Nanobody substitutions against archaeal ribonuclease P protein component 4

The target is ribonuclease P protein component 4 from Archaea: MKDYQRIGLERIKILMQMCRKYPDKAKRYTYLAKKLSMKTGLPIPREYKRWICKNCGEYLIPGKNCTVRLKNKLRIVTCKACGKIKRFNYANK

The starting nanobody, numbered sequentially along its chain, is: QVQLVESGGGLVQAGGSLRLSCAASRYLLDISAWAWFRRAPGKEREFVAAIRWSGGSTYYADSVKGRFTISRDHAKNTVSLQMNSLRPEDTAVYYCAITLGPDSLYSAEKYDYWGQGTRVTVSA

The predicted pose of the binder on its target:
């Protein structure tokens, strides 16, 4: 991995972690992380990306701007802002 | 560097149709929306149409509703604008643009990557 990619990945992770600390700025942090991801060619890590609403770009925080339901070994996350539904397997935790 | 390349512009008579296409030079991660803007001589860029890349929701300027249709092709990494019932007022350079941001789709300053433009001329 090149130095600019290693540094870029570190910054992406920091920006995504800041979304939880500062929910009112999460849209800005998510946007900056996407820009850095595009520039470096490195994807935002899946552990963070799964919490970004693909339709409206909200960083999803259960109990604040999304609902979470469990059905048939699936975690069903619904964005309150746009209604988009995201499903992933919670059995693997 | 990301490059957007528009095609399909040209000269057409009023009432005619054109189909614009826009392709990205490489695979793009996490696109929020793809849009078309246009600029007539001496004027600022104005919004024409946009499509949410993941969800597929479409948005149109009032002046083109019912006449223009924006569509996307995930596999080809392209967006298209079908322009029907063209009027002389539609004469402009048409620009393809992509935003990674979640905000308003109507404002040109919210778009991160722009094409060079393709000229559309509608004669009376």
């Amino acid at each position: 991995m090149k130095d600019y990619q290693r540094i870029g990945l570190e910054r992406i992770k920091i920006l995504m972690q800041m979304c939880r600390k500062y929910p009112d700025k999460a849209k800005r942090y998510t946007y900056l992380a996407k820009k850095l991801s595009m520039k470096t060619g490195l994807p935002i890590p899946r552990e963070y990306k799964r919490w970004i609403c693909k339709n409206c770009g909200e960083y999803l925080i259960p109990g604040k701007n999304c609902t979470v339901r469990l059905k048939n070994k699936l975690r069903i996350v619904t964005c309150k802002a746009c209604g988009k539904i995201k499903r992933f397997n919670y059995a693997n935790k | 560097q990301v490059q957007l390349v528009e095609s399909g512009g040209g000269l057409v008579q009023a009432g005619g149709s054109l189909r614009l296409s826009c392709a990205a030079s490489r695979y793009l991660l996490d696109i929020s929306a793809w849009a078309w803007f246009r600029r007539a001589p001496g004027k600022e860029r104005e919004f024409v149409a946009a499509i949410r890349w993941s969800g597929g929701s479409t948005y149109y300027a009032d002046s083109v509703k019912g006449r223009f249709t924006i569509s996307r092709d995930h596999a080809k990494n392209t967006v298209s604008l079908q322009m029907n019932s063209l009027r002389p007022e539609d004469t402009a350079v048409y620009y393809c643009a992509i935003t990674l941001g979640p905000d308003s789709l109507y404002s040109a300053e919210k778009y991160d990557y722009w094409g060079q433009g393709t000229r559309v001329t509608v004669s009376a």

All structures and binding effects here are computed predictions, not experimental measurements.

1. Problem: What does L28I/S32I/S54Y do to the starting nanobody? Solution: Predicted affinity rises, and this mutant becomes the template, the best design so far and the basis for further substitutions. The start has no reliable bound model. Now, in CDR1, I28 rests on target M38 and I32 on target C56 and G57, while Y54 in CDR2 lies against target K54 and N55. Added nonpolar surface may help, but no single substitution can be credited.

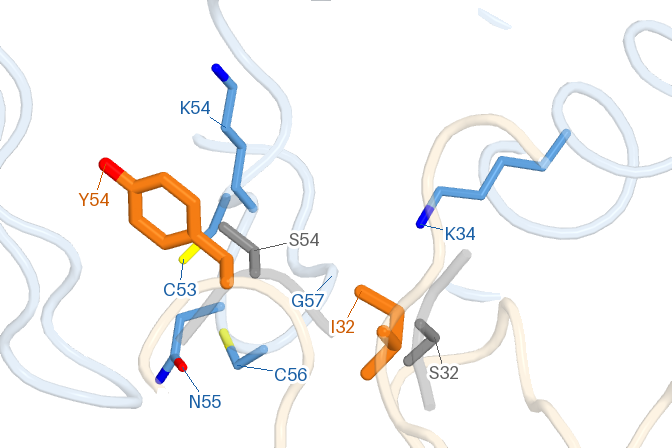
S32I/S54Y is shown near target K54, N55, C56 and G57, with old side chains gray, new ones orange and target residues blue. These views use one predicted model apiece and draw its polar contacts as dashes; the text goes by what most predictions agree on, which may be fewer bonds.

2. Problem: How does D30W/L100Y/D112T compare with the template? Solution: It scores far below, and the model cannot place it with confidence. In the template, D30 in CDR1 and D112 in CDR3 form salt bridges with target K49 and K35, respectively, and the backbones of D30 and L100 hydrogen-bond to target K34. Removing two acids from a lysine-rich interface is a plausible cause.

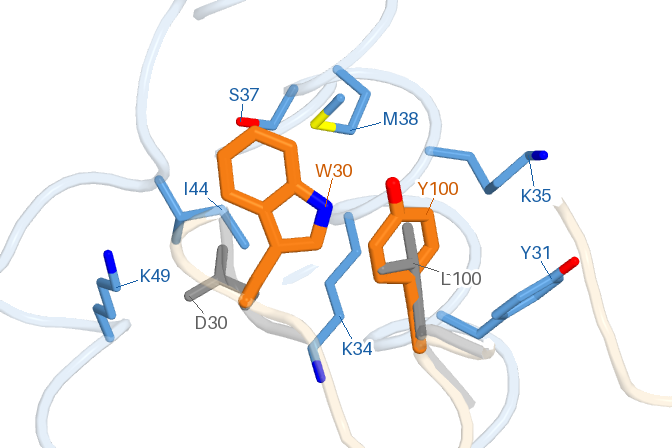
D30W/L100Y is laid onto the template's pose near target Y31, K34, K35 and K49.

3. Problem: What follows from Y27S in CDR1? Solution: The substitution is predicted to stabilize the complex and is carried forward. Tyrosine and serine both only graze target M38, so their own contacts do not explain the gain. The effect may be indirect, since binder L29 now meets target M38 and binder R52 meets target C56.

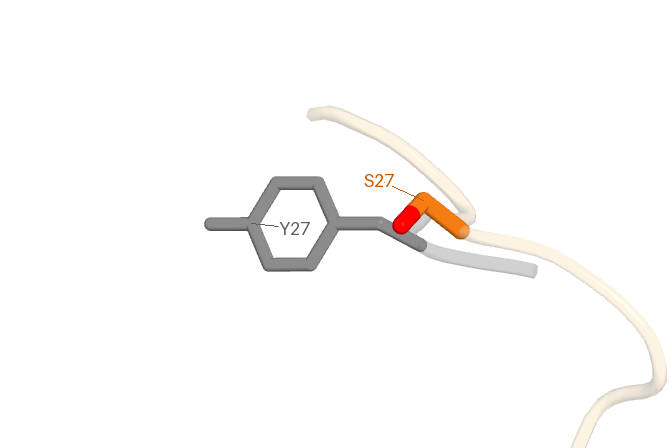
Y27S is shown with no target residue close enough to draw.

4. Problem: How does I32N fare? Solution: Predicted affinity falls, so I32 stays. Asparagine hydrogen-bonds to the backbone of target C56 but gives up isoleucine's packing against target C56 and G57. Binder R52 and Y54 also lose packing against target C56 and N55, respectively. The new bond, even with added contacts from binder L100 to target Y31 and K35, apparently fails to compensate.

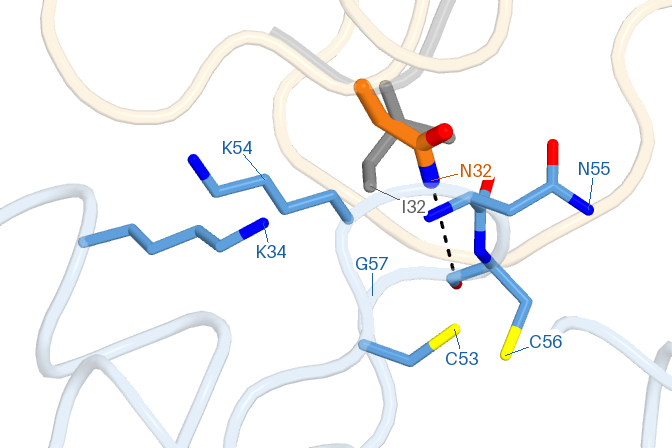
I32N appears beside target N55, C56 and G57.

5. Problem: What is the effect of I31F/Y54W/D112H, which alters all three CDRs? Solution: The mutant scores far below the template and has no dependable bound arrangement. In the template, I31 only brushes target K54, and Y54 lies against target K54 and N55. Histidine lacks the negative charge that pairs D112 with target K35, a likely cost, though the two enlarged side chains could also contribute.

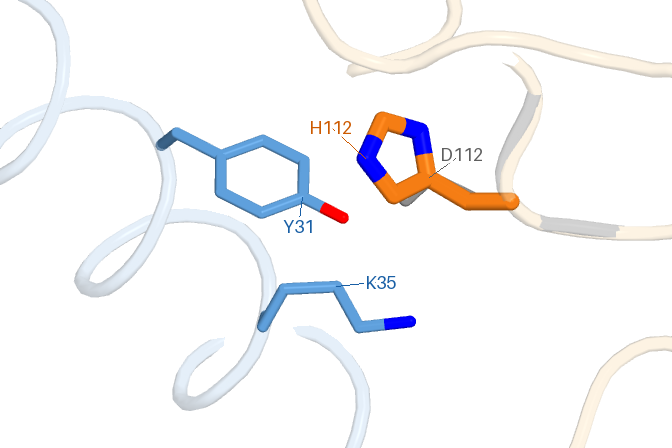
D112H is overlaid on the template's pose beside target Y31 and K35.

6. Problem: What happens with Y54Q/G55W/Y113N? Solution: Predicted affinity falls sharply, and the nanobody's placement becomes uncertain. The mutant removes the Y54 ring from target K54 and N55, along with Y113, which lightly touches target K35 and M38. Binder G55 hydrogen-bonds through its backbone to target N55, and tryptophan may distort that part of CDR2. These effects cannot be separated.

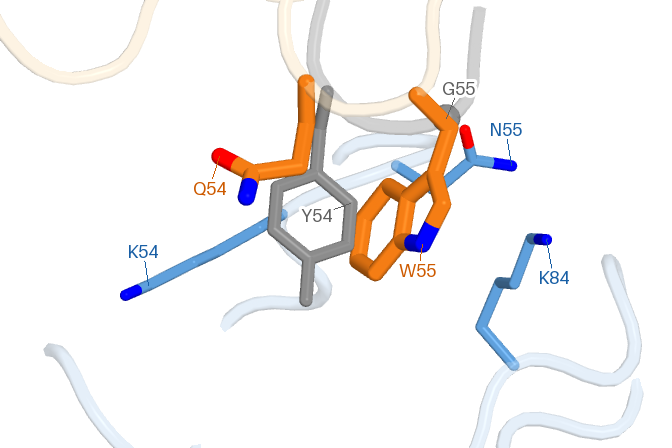
Y54Q/G55W is drawn with target K54, N55 and K84.

7. Problem: Where does D30Y/R52V/P102Y rank? Solution: It scores far below the template, with no trustworthy model of the complex. In the template, D30 pairs with target K49, R52 hydrogen-bonds to the backbone of target N55, and P102 in CDR3 sits against target K27 and G57. Tyrosine cannot keep the salt bridge, nor valine the side-chain hydrogen bond, so several losses may combine.

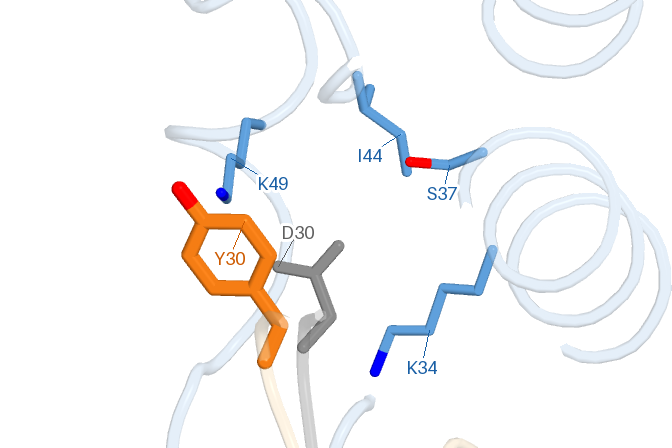
D30Y is placed on the template's pose among target K34, S37, I44 and K49.

8. Problem: What does L29F do in CDR1? Solution: Predicted affinity rises, and F29 joins the template. Leucine packs only against target M38, whereas phenylalanine spans target S37, M38, G41, L42 and P43. The broad ring seems to suit this largely nonpolar patch, where a helix gives way to a loop.

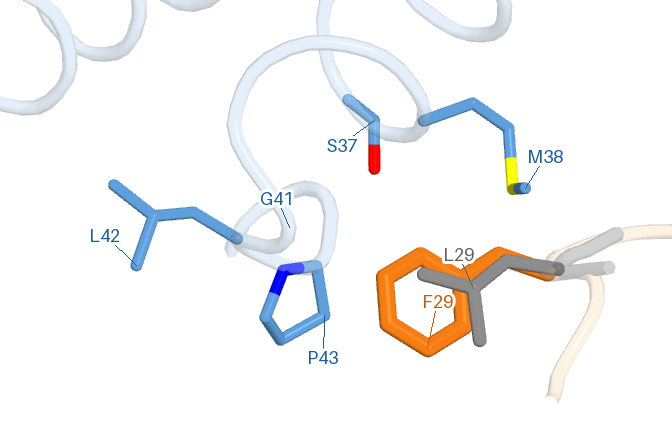
L29F is shown against target S37, M38, G41, L42 and P43.

9. Problem: How does F29H, with a different ring, compare? Solution: It scores below the template, which keeps F29. Histidine retains only target M38 from the patch that phenylalanine covers. Its smaller, more polar ring probably matches this surface less well.

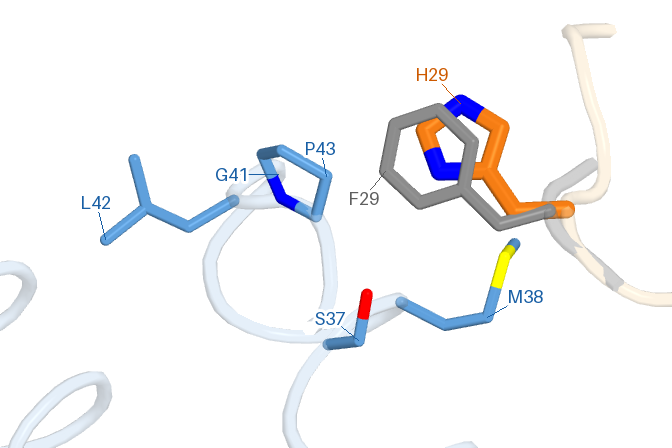
F29H appears with target S37, M38, G41, L42 and P43.

10. Problem: What comes of I28L/D30Y? Solution: The pair is predicted to destabilize the complex. Binder position 28 contacts target M38 either way. Y30 packs broadly and hydrogen-bonds to target S37 and the backbone of target I44, but the salt bridge to target K49 disappears, and binder F29 loses target G41, L42 and P43. Tyrosine's new contacts may come at its neighbor's expense, although neither substitution is tested alone.

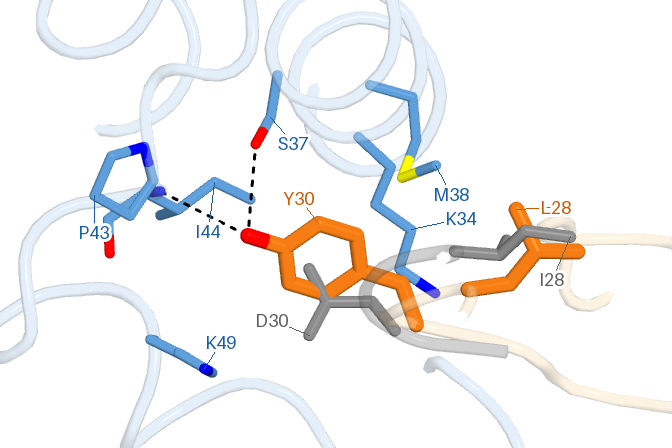
I28L/D30Y is drawn near target K34, S37, M38, P43, I44 and K49.

11. Problem: What does R52V do on its own? Solution: Predicted affinity falls steeply, and no bound position is modelled reliably. Valine is short and has no side-chain donor to replace arginine's hydrogen bond to the backbone of target N55. This suggests that R52 helps anchor CDR2 on the target loop.

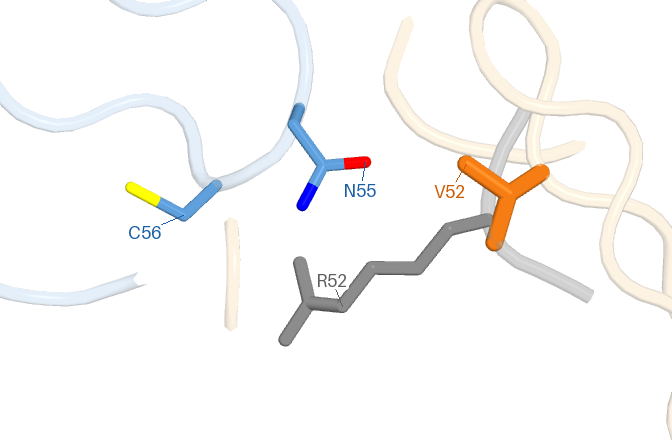
R52V is shown beside target N55 and C56.

12. Problem: How does the complex respond to F29D? Solution: The mutant scores far below the template. Aspartate forms a salt bridge with target K49, and binder L100 gains contact with target Y31, but the ring's packing across the target patch from S37 to P43 is gone. Covering that surface appears to matter much more here than adding a charge pair.

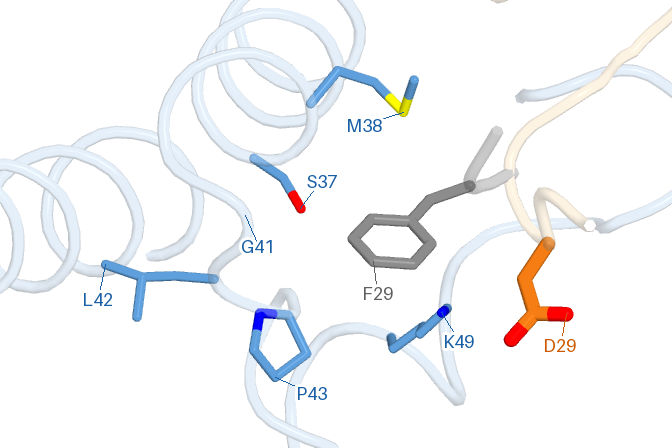
F29D appears with target S37, M38, G41, L42, P43 and K49.

13. Problem: What is the result of D112F in CDR3? Solution: It is predicted to destabilize the complex greatly. Phenylalanine still lies against target Y31 but loses aspartate's hydrogen bond to it and the salt bridge to target K35. Binder D30 also loses packing against target K34. New contacts from binder I32 to target N55 and binder P102 to target E58 apparently cannot offset these losses.

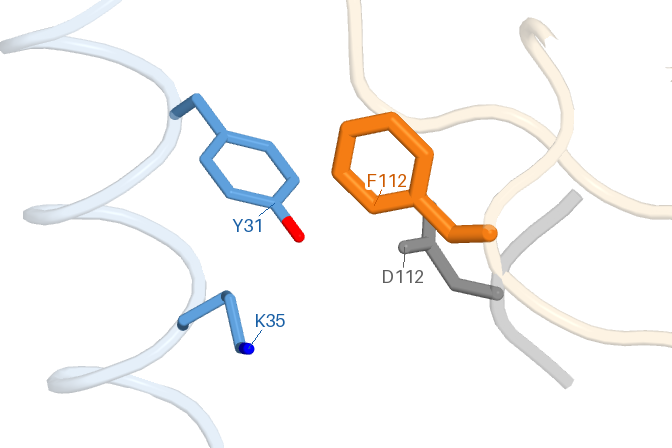
D112F is drawn beside target Y31 and K35.

14. Problem: What happens when G101L adds a side chain to CDR3? Solution: Predicted affinity falls. Leucine settles against target Y31, which glycine hardly reaches, and binder R26 gains a hydrogen bond to the backbone of target M38. However, binder I32 loses target C56 and G57, and binder Y54 loses target N55. The added bulk may shift the nanobody away from that loop.

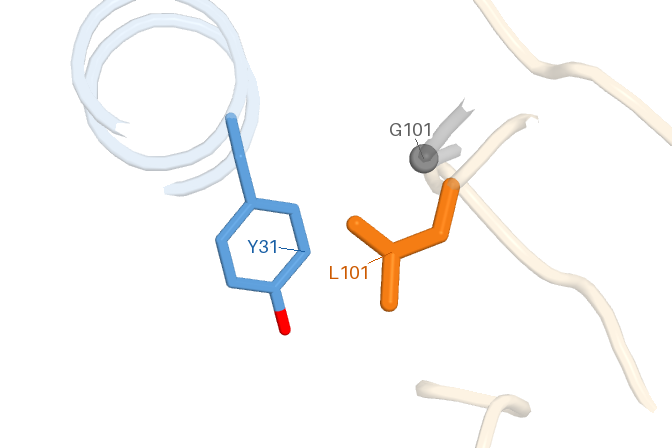
G101L is shown next to target Y31.

15. Problem: How does D112Y fare? Solution: It scores far below the template. Despite its hydroxyl, tyrosine keeps only the packing against target Y31, without the hydrogen bond or the salt bridge to target K35. Binder P102 again picks up target E58. Together with D112F, this points to a preference for a small, acidic side chain.

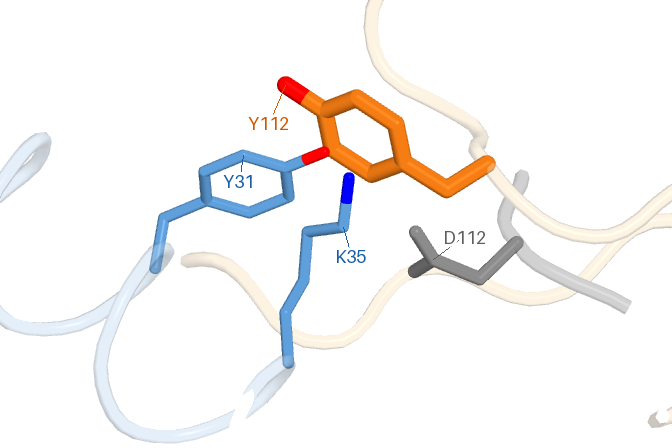
D112Y appears alongside target Y31 and K35.

16. Problem: What does I28Y/R52K/P102V change? Solution: Predicted affinity falls a long way. The substituted residues' contacts do not explain this: Y28 still meets target M38, K52 still bonds to the backbone of target N55, and V102 adds target C56 to proline's contacts. Binder V2 and L100 gain packing too. The cost may lie elsewhere, as binder F29 loses target G41, I32 loses target C56, and D30 loses its backbone hydrogen bond to target K34.

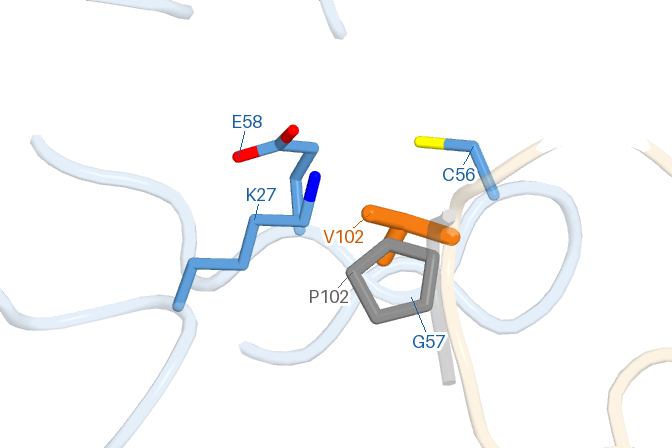
P102V is drawn with target K27, C56, G57 and E58.

17. Problem: Where does F29D/I32V/L100I stand? Solution: This mutant scores far below the template. D29 again trades the ring's packing for a salt bridge with target K49, and the shorter V32 keeps target C56 but not G57. I100 retains the backbone bond to target K34 and adds target Y31, K35 and M38. Since F29D alone causes a large drop, it may account for much of this one.

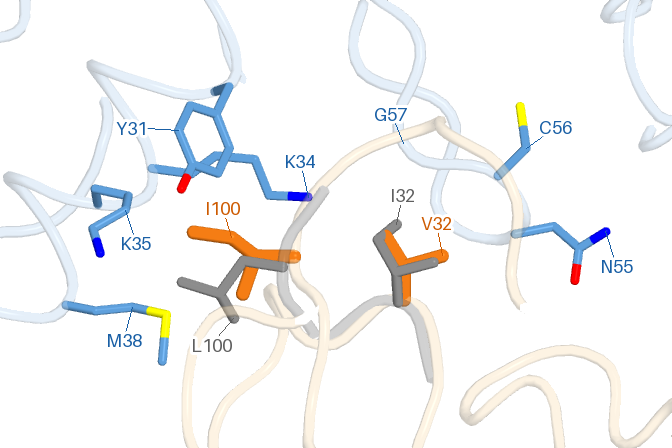
I32V/L100I is shown among target Y31, K34, K35, M38, C56 and G57.

18. Problem: What is the effect of S27I/P102G? Solution: The pair is predicted to stabilize the complex and enters the template. I27, like serine, only skims target M38, while G102 gives up proline's contacts with target K27 and G57. Binder L100 gains target Y31, and binder I32 loses target G57. These contacts do not explain the gain; glycine may let CDR3 relax, but neither substitution is isolated.

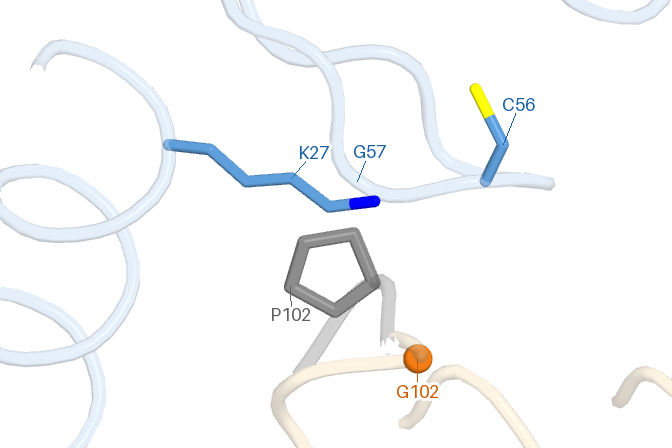
P102G appears near target K27, C56 and G57.

The best design overall is mutant 18, which carries Y27I/L28I/L29F/S32I/S54Y/P102G relative to the start, scores far above it and has a confidently predicted interface: QVQLVESGGGLVQAGGSLRLSCAASRIIFDIIAWAWFRRAPGKEREFVAAIRWYGGSTYYADSVKGRFTISRDHAKNTVSLQMNSLRPEDTAVYYCAITLGGDSLYSAEKYDYWGQGTRVTVSA

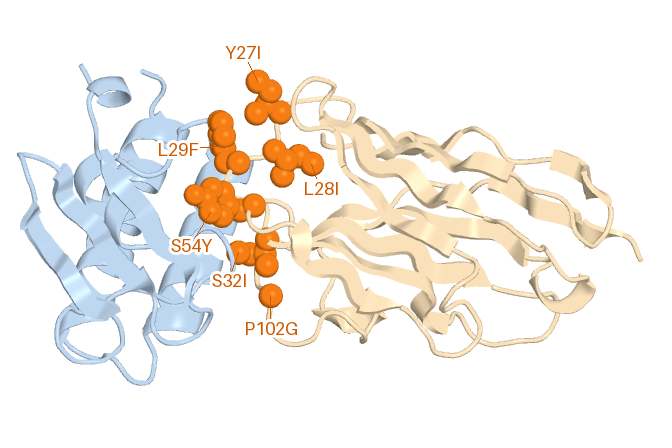
The whole final complex shows the target in pale blue and the binder in pale orange, with side chains that differ from the start as orange spheres.

The predictions favor a binder that combines nonpolar packing with acids placed beside the target's lysines. Around target M38, they favor the large hydrophobic ring of binder F29, which reaches target G41 and P43, with binder I28 and Y113 also resting on the methionine. Binder D30 and D112 pair with target K49 and K35, and D112 also hydrogen-bonds to target Y31. Binder D103 pairs with target K27, though it is never varied. The backbones of binder D30 and L100 hold target K34.

Along the target loop from K54 to C56, the favored binder has a hydrophobic I32, a long hydrogen-bond donor in R52, an aromatic Y54 and a small G55, although the last two are tested only in combinations. The predictions disfavor polar replacements for binder F29 or I32, aromatic replacements for D112 and probably D30, valine at position 52 and leucine at position 101. A new hydrogen bond, salt bridge or packing contact tends not to raise predicted affinity when it comes at the cost of these anchors.